# Antibody Fv variants against Staphylococcus aureus single-stranded DNA-binding protein

Target, SSB domain: MLNRTILVGRLTRDPELRTTQSGVNVASFTLAVNRTFTNAQGEREADFINIIVFKKQAENVNKYLSKGSLAGVDGRLQTRNYENKEGQRVYVTEVVADSIQFLE

Starting design: VH: EVQLVQSGAEVKKPGASVKVSCKASGYSFFDGIMHWVRQAPGQGLEWIGGIIIFIGIPKYRQKFQGRVTMTADTSTSTVYMELSSLRSEDTAVYYCARYLLLSRVKGKKRKNLVWGQGTLVTVSS VL: DVQVTQSPSSLSASVGDRVTITCRSSQSFDDPIRLTLLSWYLHKPGKAPQLLIYEASNRASGVPDRFSGSGSGTDFTLTISSLQPEDFATYYCMQSPFPVRTFGQGTKVEIK

Predicted structure:
Amino acid sequence: MLNRTILVGRLTRDPELRTTQSGVNVASFTLAVNRTFTNAQGEREADFINIIVFKKQAENVNKYLSKGSLAGVDGRLQTRNYENKEGQRVYVTEVVADSIQFLE
Amino acid sequence: EVQLVQSGAEVKKPGASVKVSCKASGYSFFDGIMHWVRQAPGQGLEWIGGIIIFIGIPKYRQKFQGRVTMTADTSTSTVYMELSSLRSEDTAVYYCARYLLLSRVKGKKRKNLVWGQGTLVTVSS
Amino acid sequence: DVQVTQSPSSLSASVGDRVTITCRSSQSFDDPIRLTLLSWYLHKPGKAPQLLIYEASNRASGVPDRFSGSGSGTDFTLTISSLQPEDFATYYCMQSPFPVRTFGQGTKVEIK
Repeated sequence: MLNRTILVGRLTRDPELRTTQSGVNVASFTLAVNRTFTNAQGEREADFINIIVFKKQAENVNKYLSKGSLAGVDGRLQTRNYENKEGQRVYVTEVVADSIQFLE
Repeated sequence: EVQLVQSGAEVKKPGASVKVSCKASGYSFFDGIMHWVRQAPGQGLEWIGGIIIFIGIPKYRQKFQGRVTMTADTSTSTVYMELSSLRSEDTAVYYCARYLLLSRVKGKKRKNLVWGQGTLVTVSS
Repeated sequence: DVQVTQSPSSLSASVGDRVTITCRSSQSFDDPIRLTLLSWYLHKPGKAPQLLIYEASNRASGVPDRFSGSGSGTDFTLTISSLQPEDFATYYCMQSPFPVRTFGQGTKVEIK
């Protein structure tokens, strides 16, 4: 089935790196993707897209990218959910990156 | 060491086209954006456009839209800029440029830029 | 499009002088994450331009401490605290909101 997402944007803050119980590195960050227009108040808005990347690319993202870095993301949309401390079902949509390009 | 090597000087007549190549060599990521900048005699630097190499999508300054085409050949690590309908004011040195991807030092971001040697394009009437 | 104006267009100075160059853009950055996307370049005849400062105040790799940048909004400054013989060149600021990049007209720093 078709599921592909291509984004260019800037990191809102430094990426976070963690390791799963099975030893897999995972990096996460939020990409600010500017819209091509300004709103009625003259402000340019962005879409803030959660990005997850695994393994060697997770290490590279953590090593080379930081807040404000311009990056290209080629990946797929993925949804997941979990139950929070209040017992509520929380749904998360994110992009799982197949490739990260450092575009600066 | 990353190097950008451009094709040689060109002499063209008004109305012709020119295609300048920029070959990347050495250790680096060859993906990213390749930028093109020119400098006419006695003038400052002017950004023409850039190409996002991994998806092959160029972005151009509006004044060049319709006259410039940027392409990339990832198998040879070469990008091209073609400028058509040449005029005498297009006489300039044309540079390709890209950022170096540098790891952080003491948590601090580092950035630097590599430029090609430049290609003189002369448009004579 | 954004216009970027440098001042002065040229200046004469001696080795050891403190040099200040200003850059003004026609519009402030309209950036959702509040980045200051202003860079400074050095350019000598017959050589490729060299990045000095990015994001208004950060020195590029290998750039000496005598170069510093400051400013925000529409007004920015490059300072050379003690001019050296290799610093006689033309300096450009550049505003770079993706995808467009706009250079100032340049400031030529000449030996007195």

Binder residues carry H: (heavy chain) or L: (light chain), target residues have no prefix, and numbering is sequential along each chain. All structures and binding effects were computed, and none was measured.

In the starting model, CDR-H1 and CDR-H2 covered a strand surface formed by Ile6, Gly72, Gln101 and Leu103. CDR-H3 reached Asn62 through Lys67, along with Asp14, Phe102 and Glu104. CDR-L1 lay against Arg10, Gly68 and the region around Arg44, while CDR-L3 met Val8 and Leu70.

## H:S103M + H:K109E + L:D30W + L:I33D

With these four mutations, predicted binding deteriorated versus the starting design. Originally, H:Ser103 touched Lys63 and Tyr64, H:Lys109 hydrogen-bonded to the Lys67 backbone, L:Asp30 met Arg44, and L:Ile33 met Arg10. Glutamate cannot donate a hydrogen bond as lysine does, but the mutant could not be placed reliably, so the cause remained open.

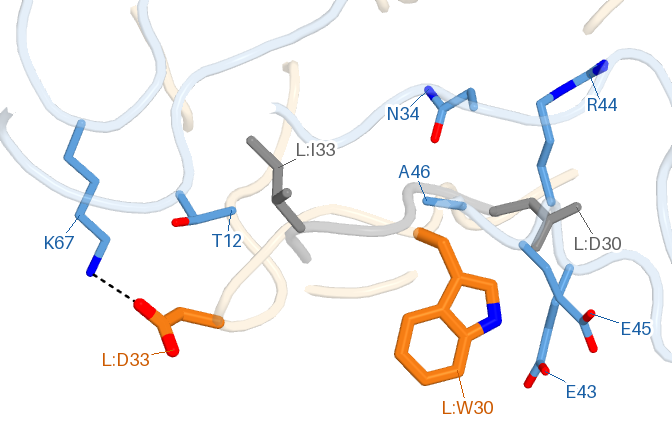
L:D30W + L:I33D near Asn34, Arg44 and Glu45, with the old binder laid onto the new pose (old side chains gray, new ones orange, target residues blue). Here and below, any dashes link polar atoms that lie close in one sampled model; a bond that most other predictions lack is treated as absent in the text.

## L:I33W + L:F98M

The binding prediction for L:I33W + L:F98M was a loss. The pair added bulk beside Arg10 and removed the aromatic ring that had rested on Val8 and Leu70. Either could have spoiled the fit, and the modelled complex was too uncertain to distinguish them.

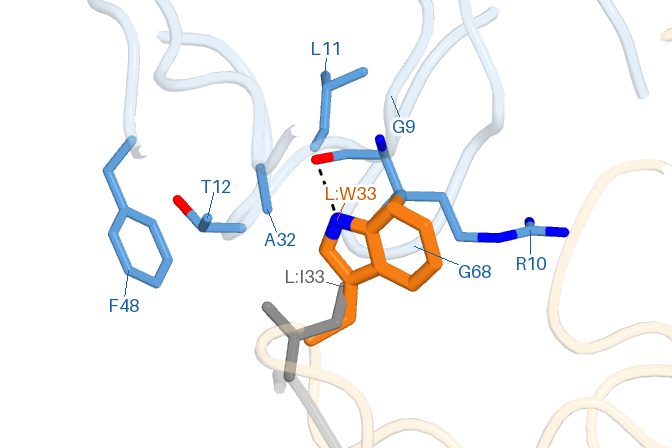
L:I33W beside Arg10, Thr12 and Phe48.

## L:I33L + L:L35E

For complex formation, the computed consequence of L:I33L + L:L35E was a loss. Both original residues lay against Arg10, and L:Leu35 also covered Gly68. A carboxylate may be costly to bury there despite the nearby arginine, although no dependable structure was available to check this.

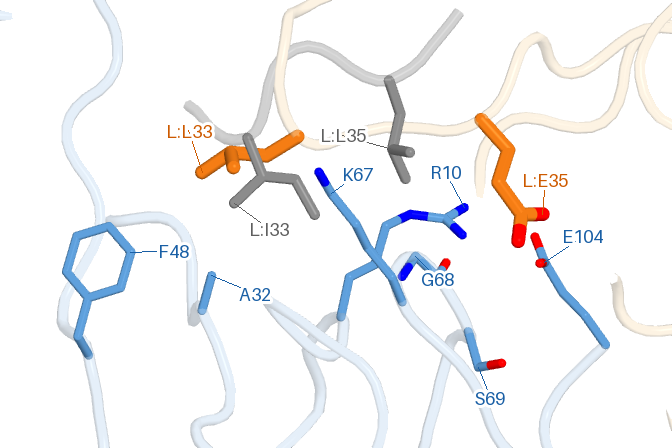
L:I33L + L:L35E near Arg10, Lys67 and Gly68.

## H:I52V + H:K109T + L:I33L + L:L35H

This mutant was predicted to bind less well than the starting design, which remained the best design so far. The replaced residues had contacted Leu103, the Lys67 backbone, Arg10 and Gly68. The binder's new position was uncertain, leaving the loss unexplained by contacts.

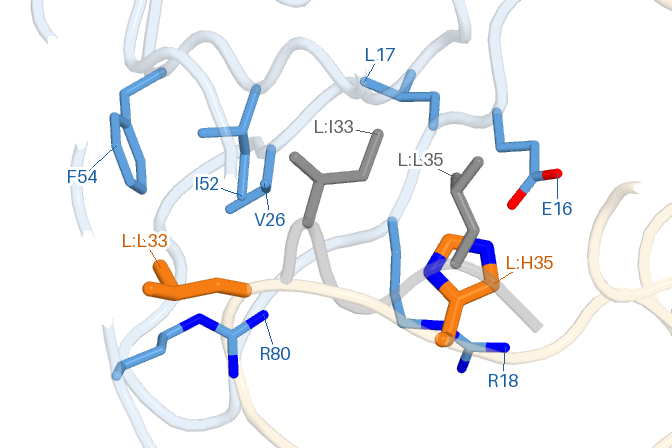
L:I33L + L:L35H with target residues Glu16, Arg18 and Phe54, the old binder superimposed on the new pose.

## H:F54W

The prediction for H:F54W was a large gain in binding, and the mutation was carried forward. H:Phe54 in CDR-H2 had contacted Gly72, Gln101 and Leu103. Tryptophan kept Gly72 and Gln101, left Leu103, and extended over Ile6, Val73 and Asp74. Because glycine has no side chain, Gly72 plausibly leaves room for a broad ring to lie against the strand. H:Phe30 also gained contacts with Tyr64, Gln101 and Phe102, so part of the benefit may have been indirect.

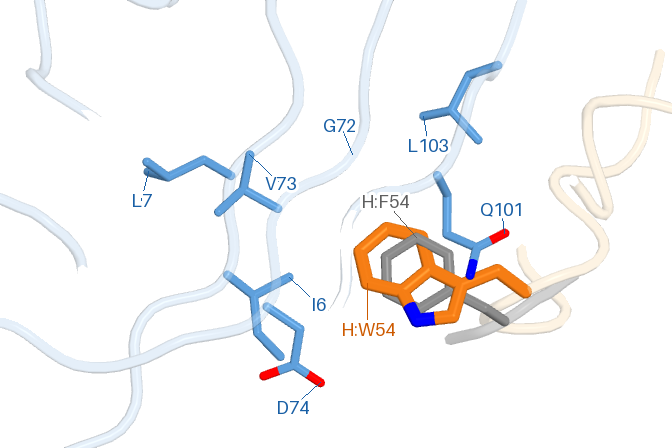
H:F54W among Ile6, Gly72, Val73, Asp74 and Gln101.

## H:I33V

H:I33V had an unfavorable predicted effect on complex formation relative to the best design so far. The shorter CDR-H1 side chain still reached Leu103, and hydrogen bonds to Gln101 and Asp74 appeared elsewhere. However, H:Phe30 lost Tyr64, Gln101 and Phe102, suggesting that trimming one methyl group shifted the loop and cost more packing than the new bonds repaid.

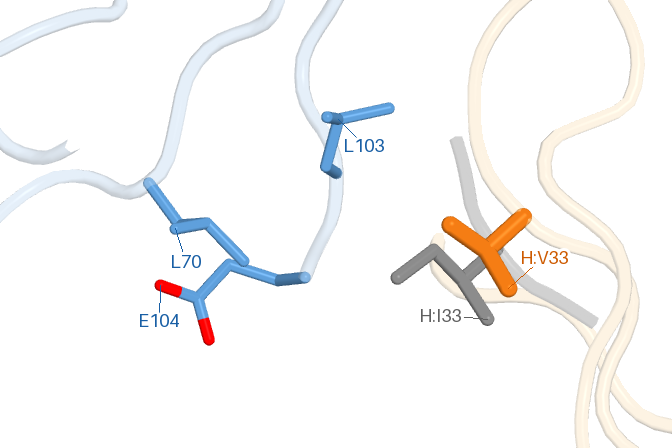
H:I33V near Leu70, Leu103 and Glu104.

## H:F30T + H:W54F

With H:F30T + H:W54F, modelled binding fell below that of the best design so far. H:Thr30 only grazed Gln101, giving up the aromatic packing with Tyr64 and Phe102. H:Phe54 retained Ile6, Gly72 and Gln101 but no longer reached Val73 or Asp74. Reduced coverage was a likely cause, though the two contributions were not separated.

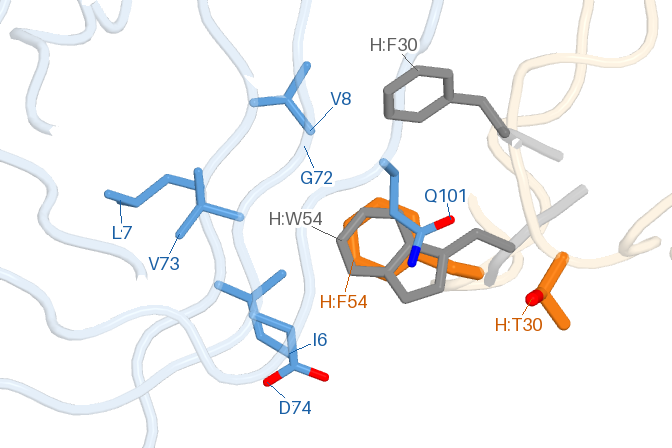
H:F30T + H:W54F with Ile6, Gly72 and Gln101.

## H:F30T + H:L101V + H:S103P + H:R104K

The computed result for this mutant was a gain in binding, and all four mutations were carried forward. In CDR-H3, H:Val101 preserved the contacts with Tyr64 and Phe102, while H:Pro103 touched Tyr64 as well as Lys63. H:Lys104 gave up arginine's salt bridge to Asp14, kept the hydrogen bonds to the Asn62 and Lys63 backbone, added one to the Leu65 backbone, and lay along Lys63 through Leu65.

Proline may have stiffened the loop, and lysine's ammonium group suits the carbonyls exposed at a helix end. H:Thr30 again made little contact. No single mutation could be credited.

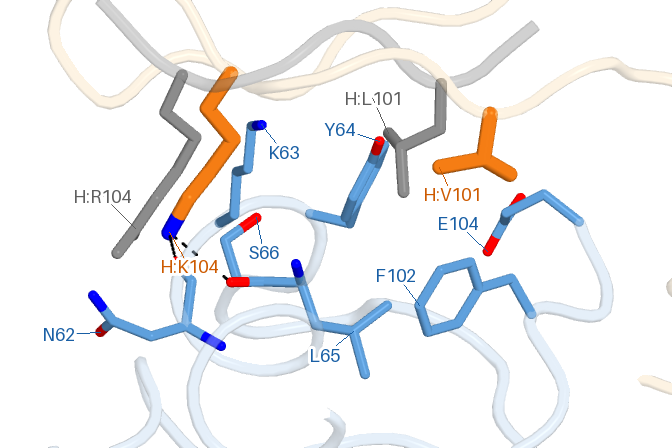
H:L101V + H:R104K beside Asn62, Lys63, Tyr64, Leu65 and Phe102.

## H:I33M + H:K104H + L:L37E + L:R101Y

These mutations made no appreciable difference to predicted complex formation and were not kept. L:Glu37 formed salt bridges with Arg10 and Arg44, where leucine had simply rested against Arg10. L:Tyr101 hydrogen-bonded to Glu104, replacing arginine's bond to that residue's backbone. Meanwhile, H:Met33 nearly lost Leu103, and H:His104 exchanged lysine's bonds to the Asn62 and Leu65 backbone for one to the Tyr64 backbone. Gains and losses may have cancelled.

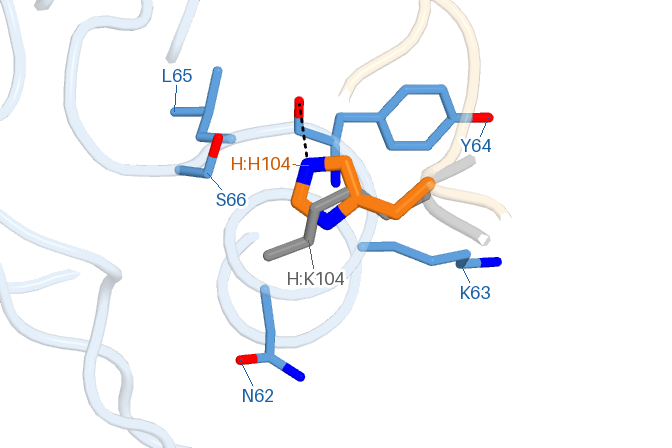
H:K104H alongside Asn62 through Ser66.

## H:W54F

With H:W54F alone, predicted binding held steady versus the best design so far, which kept its tryptophan. Phenylalanine maintained Ile6, Gly72 and Gln101 but lost Val8 and Val73, while H:Ile55 picked up Ile6. Tryptophan's earlier advantage therefore seemed to depend on its surroundings, perhaps on the contacts of H:Phe30, which had since been replaced.

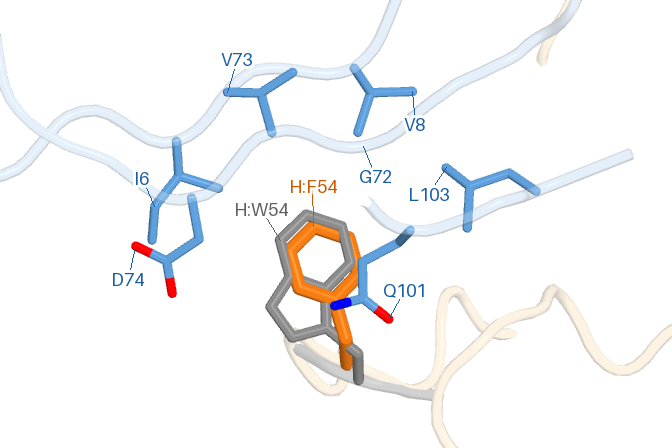
H:W54F among Ile6, Val8, Gly72 and Gln101.

## H:L102W

The binding prediction for H:L102W was essentially no change, and leucine stayed. Both side chains only brushed Tyr64, so this CDR-H3 position apparently offered little surface for a larger ring to bury. Contacts elsewhere shifted in both directions.

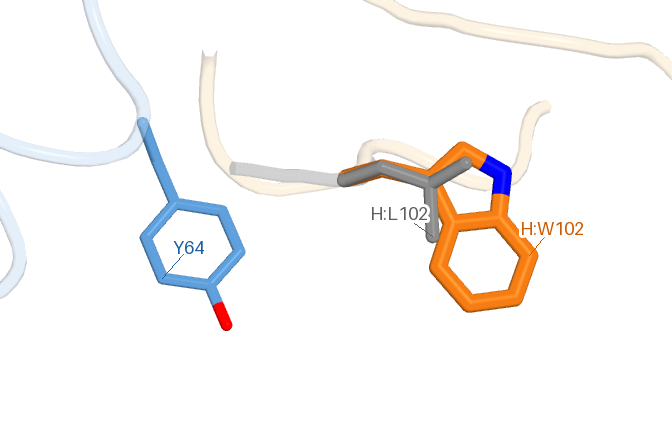
H:L102W near Tyr64.

## H:D31Q + H:K109S + L:L35S + L:F98A

The modelled consequence of this set was poorer complex formation. L:Ala98 lost the phenylalanine's hold on Val8 and Leu70, L:Ser35 scarcely reached Gly68, and H:Ile33 and H:Ile52 both left Leu103. H:Gln31 remained peripheral, like the aspartate before it. A new hydrogen bond from H:Ser109 to Ser66 probably could not offset the lost hydrophobic packing.

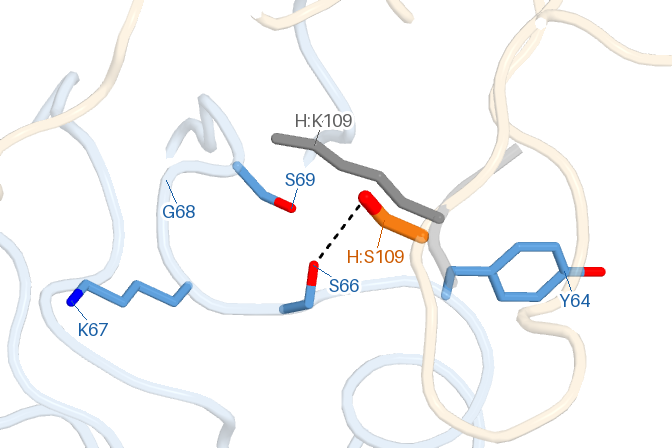
H:K109S beside Ser66, Lys67 and Gly68.

## H:N112G

With H:N112G, computed binding stayed level with the best design so far, and the mutation was not retained. Neither residue at this CDR-H3 position made lasting contact with the target. H:Phe29 and H:Thr30 gained contacts around Phe102 without evident benefit.

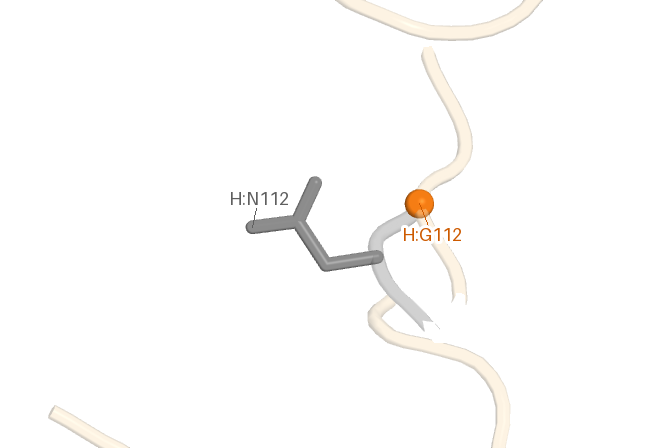
H:N112G, with no target residue close enough to be drawn.

## H:W54L + H:L102R + L:L35Y + L:E55Q

The prediction for this mutant was a large loss of binding. H:Leu54 touched only Gln101, abandoning Ile6, Val8, Gly72 and Val73. H:Arg102 and L:Gln55 replaced residues that had hardly engaged the target, and did no more themselves. L:Tyr35 kept Gly68 and added a hydrogen bond to the Lys67 backbone. Removal of the H:Trp54 ring was the most plausible cause, although it was not tested alone.

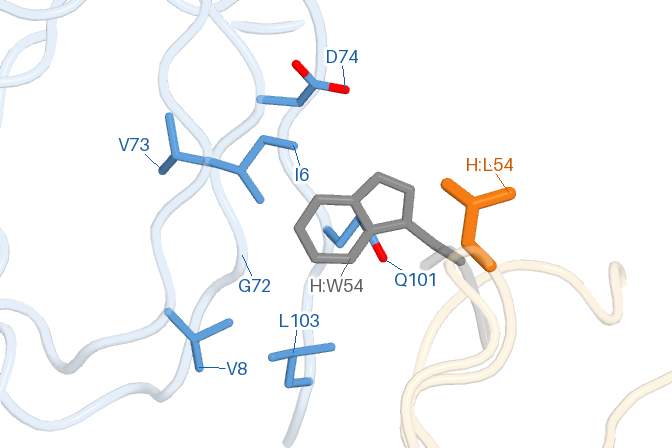
H:W54L near Ile6, Val8, Gly72, Val73 and Gln101.

## H:D31N + H:W54F

H:D31N + H:W54F improved predicted complex formation, and both mutations were kept. Whereas H:Asp31 had only skimmed Gln101 and Phe102, H:Asn31 lay against both, hydrogen-bonding through its own backbone to Gln101 and through its side chain to the Phe102 backbone. Unlike a carboxylate, its amide can donate as well as accept hydrogen bonds, which suits an exposed strand edge. H:Phe54 lost Val73 but retained Ile6, Val8, Gly72 and Gln101, and L:Arg101 replaced H:Lys111 as the salt-bridge partner of Glu104. Since H:W54F alone had been neutral in this background, the gain probably came from asparagine, by itself or together with the smaller ring.

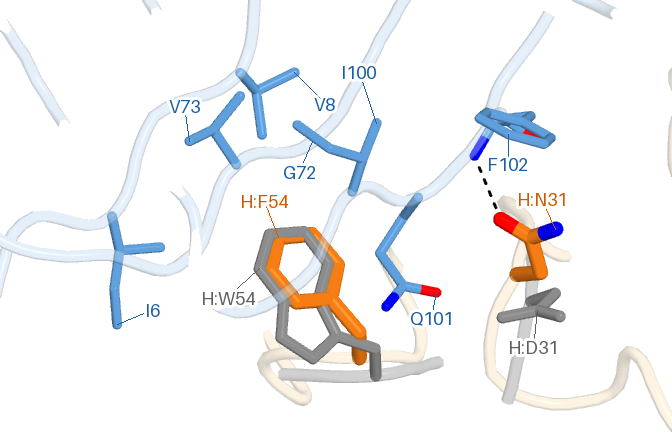
H:D31N + H:W54F with Ile6, Val8, Gly72, Gln101 and Phe102.

## Final design and target preferences

The best design overall carried H:F30T + H:D31N + H:L101V + H:S103P + H:R104K, with H:Phe54 restored and the light chain unchanged. It had a confidently modelled interface and was predicted to bind far better than the starting design.

Final design: VH: EVQLVQSGAEVKKPGASVKVSCKASGYSFTNGIMHWVRQAPGQGLEWIGGIIIFIGIPKYRQKFQGRVTMTADTSTSTVYMELSSLRSEDTAVYYCARYLVLPKVKGKKRKNLVWGQGTLVTVSS VL: DVQVTQSPSSLSASVGDRVTITCRSSQSFDDPIRLTLLSWYLHKPGKAPQLLIYEASNRASGVPDRFSGSGSGTDFTLTISSLQPEDFATYYCMQSPFPVRTFGQGTKVEIK

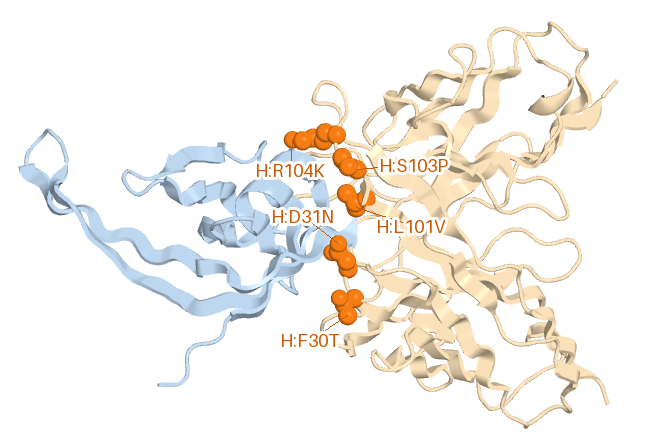
The final complex, with the target pale blue, the binder pale orange and side chains that differ from the start as orange spheres.

On the target's strands, the predictions favored an aromatic ring at H:54 over Ile6, Val8, Gly72 and Gln101, either phenylalanine or tryptophan depending on the background. They also favored asparagine at H:31 beside Gln101 and Phe102, and isoleucine over valine at H:33 against Leu103. Around Tyr64, the preferred combination was compact H:Val101 and H:Pro103 with H:Lys104 donating hydrogen bonds to the target backbone.

The favored light chain kept hydrophobic side chains: L:Phe98 on Val8 and Leu70, L:Ile33 on Thr12 and Phe48, and L:Leu35 on Gly68. Every mutant that altered these residues or H:Lys109, or removed the ring at H:54, was predicted to bind worse. Those changes always came with others, so the case for avoiding each was suggestive only. Changing H:Leu102 or H:Asn112, which had little or no target contact, brought no predicted benefit.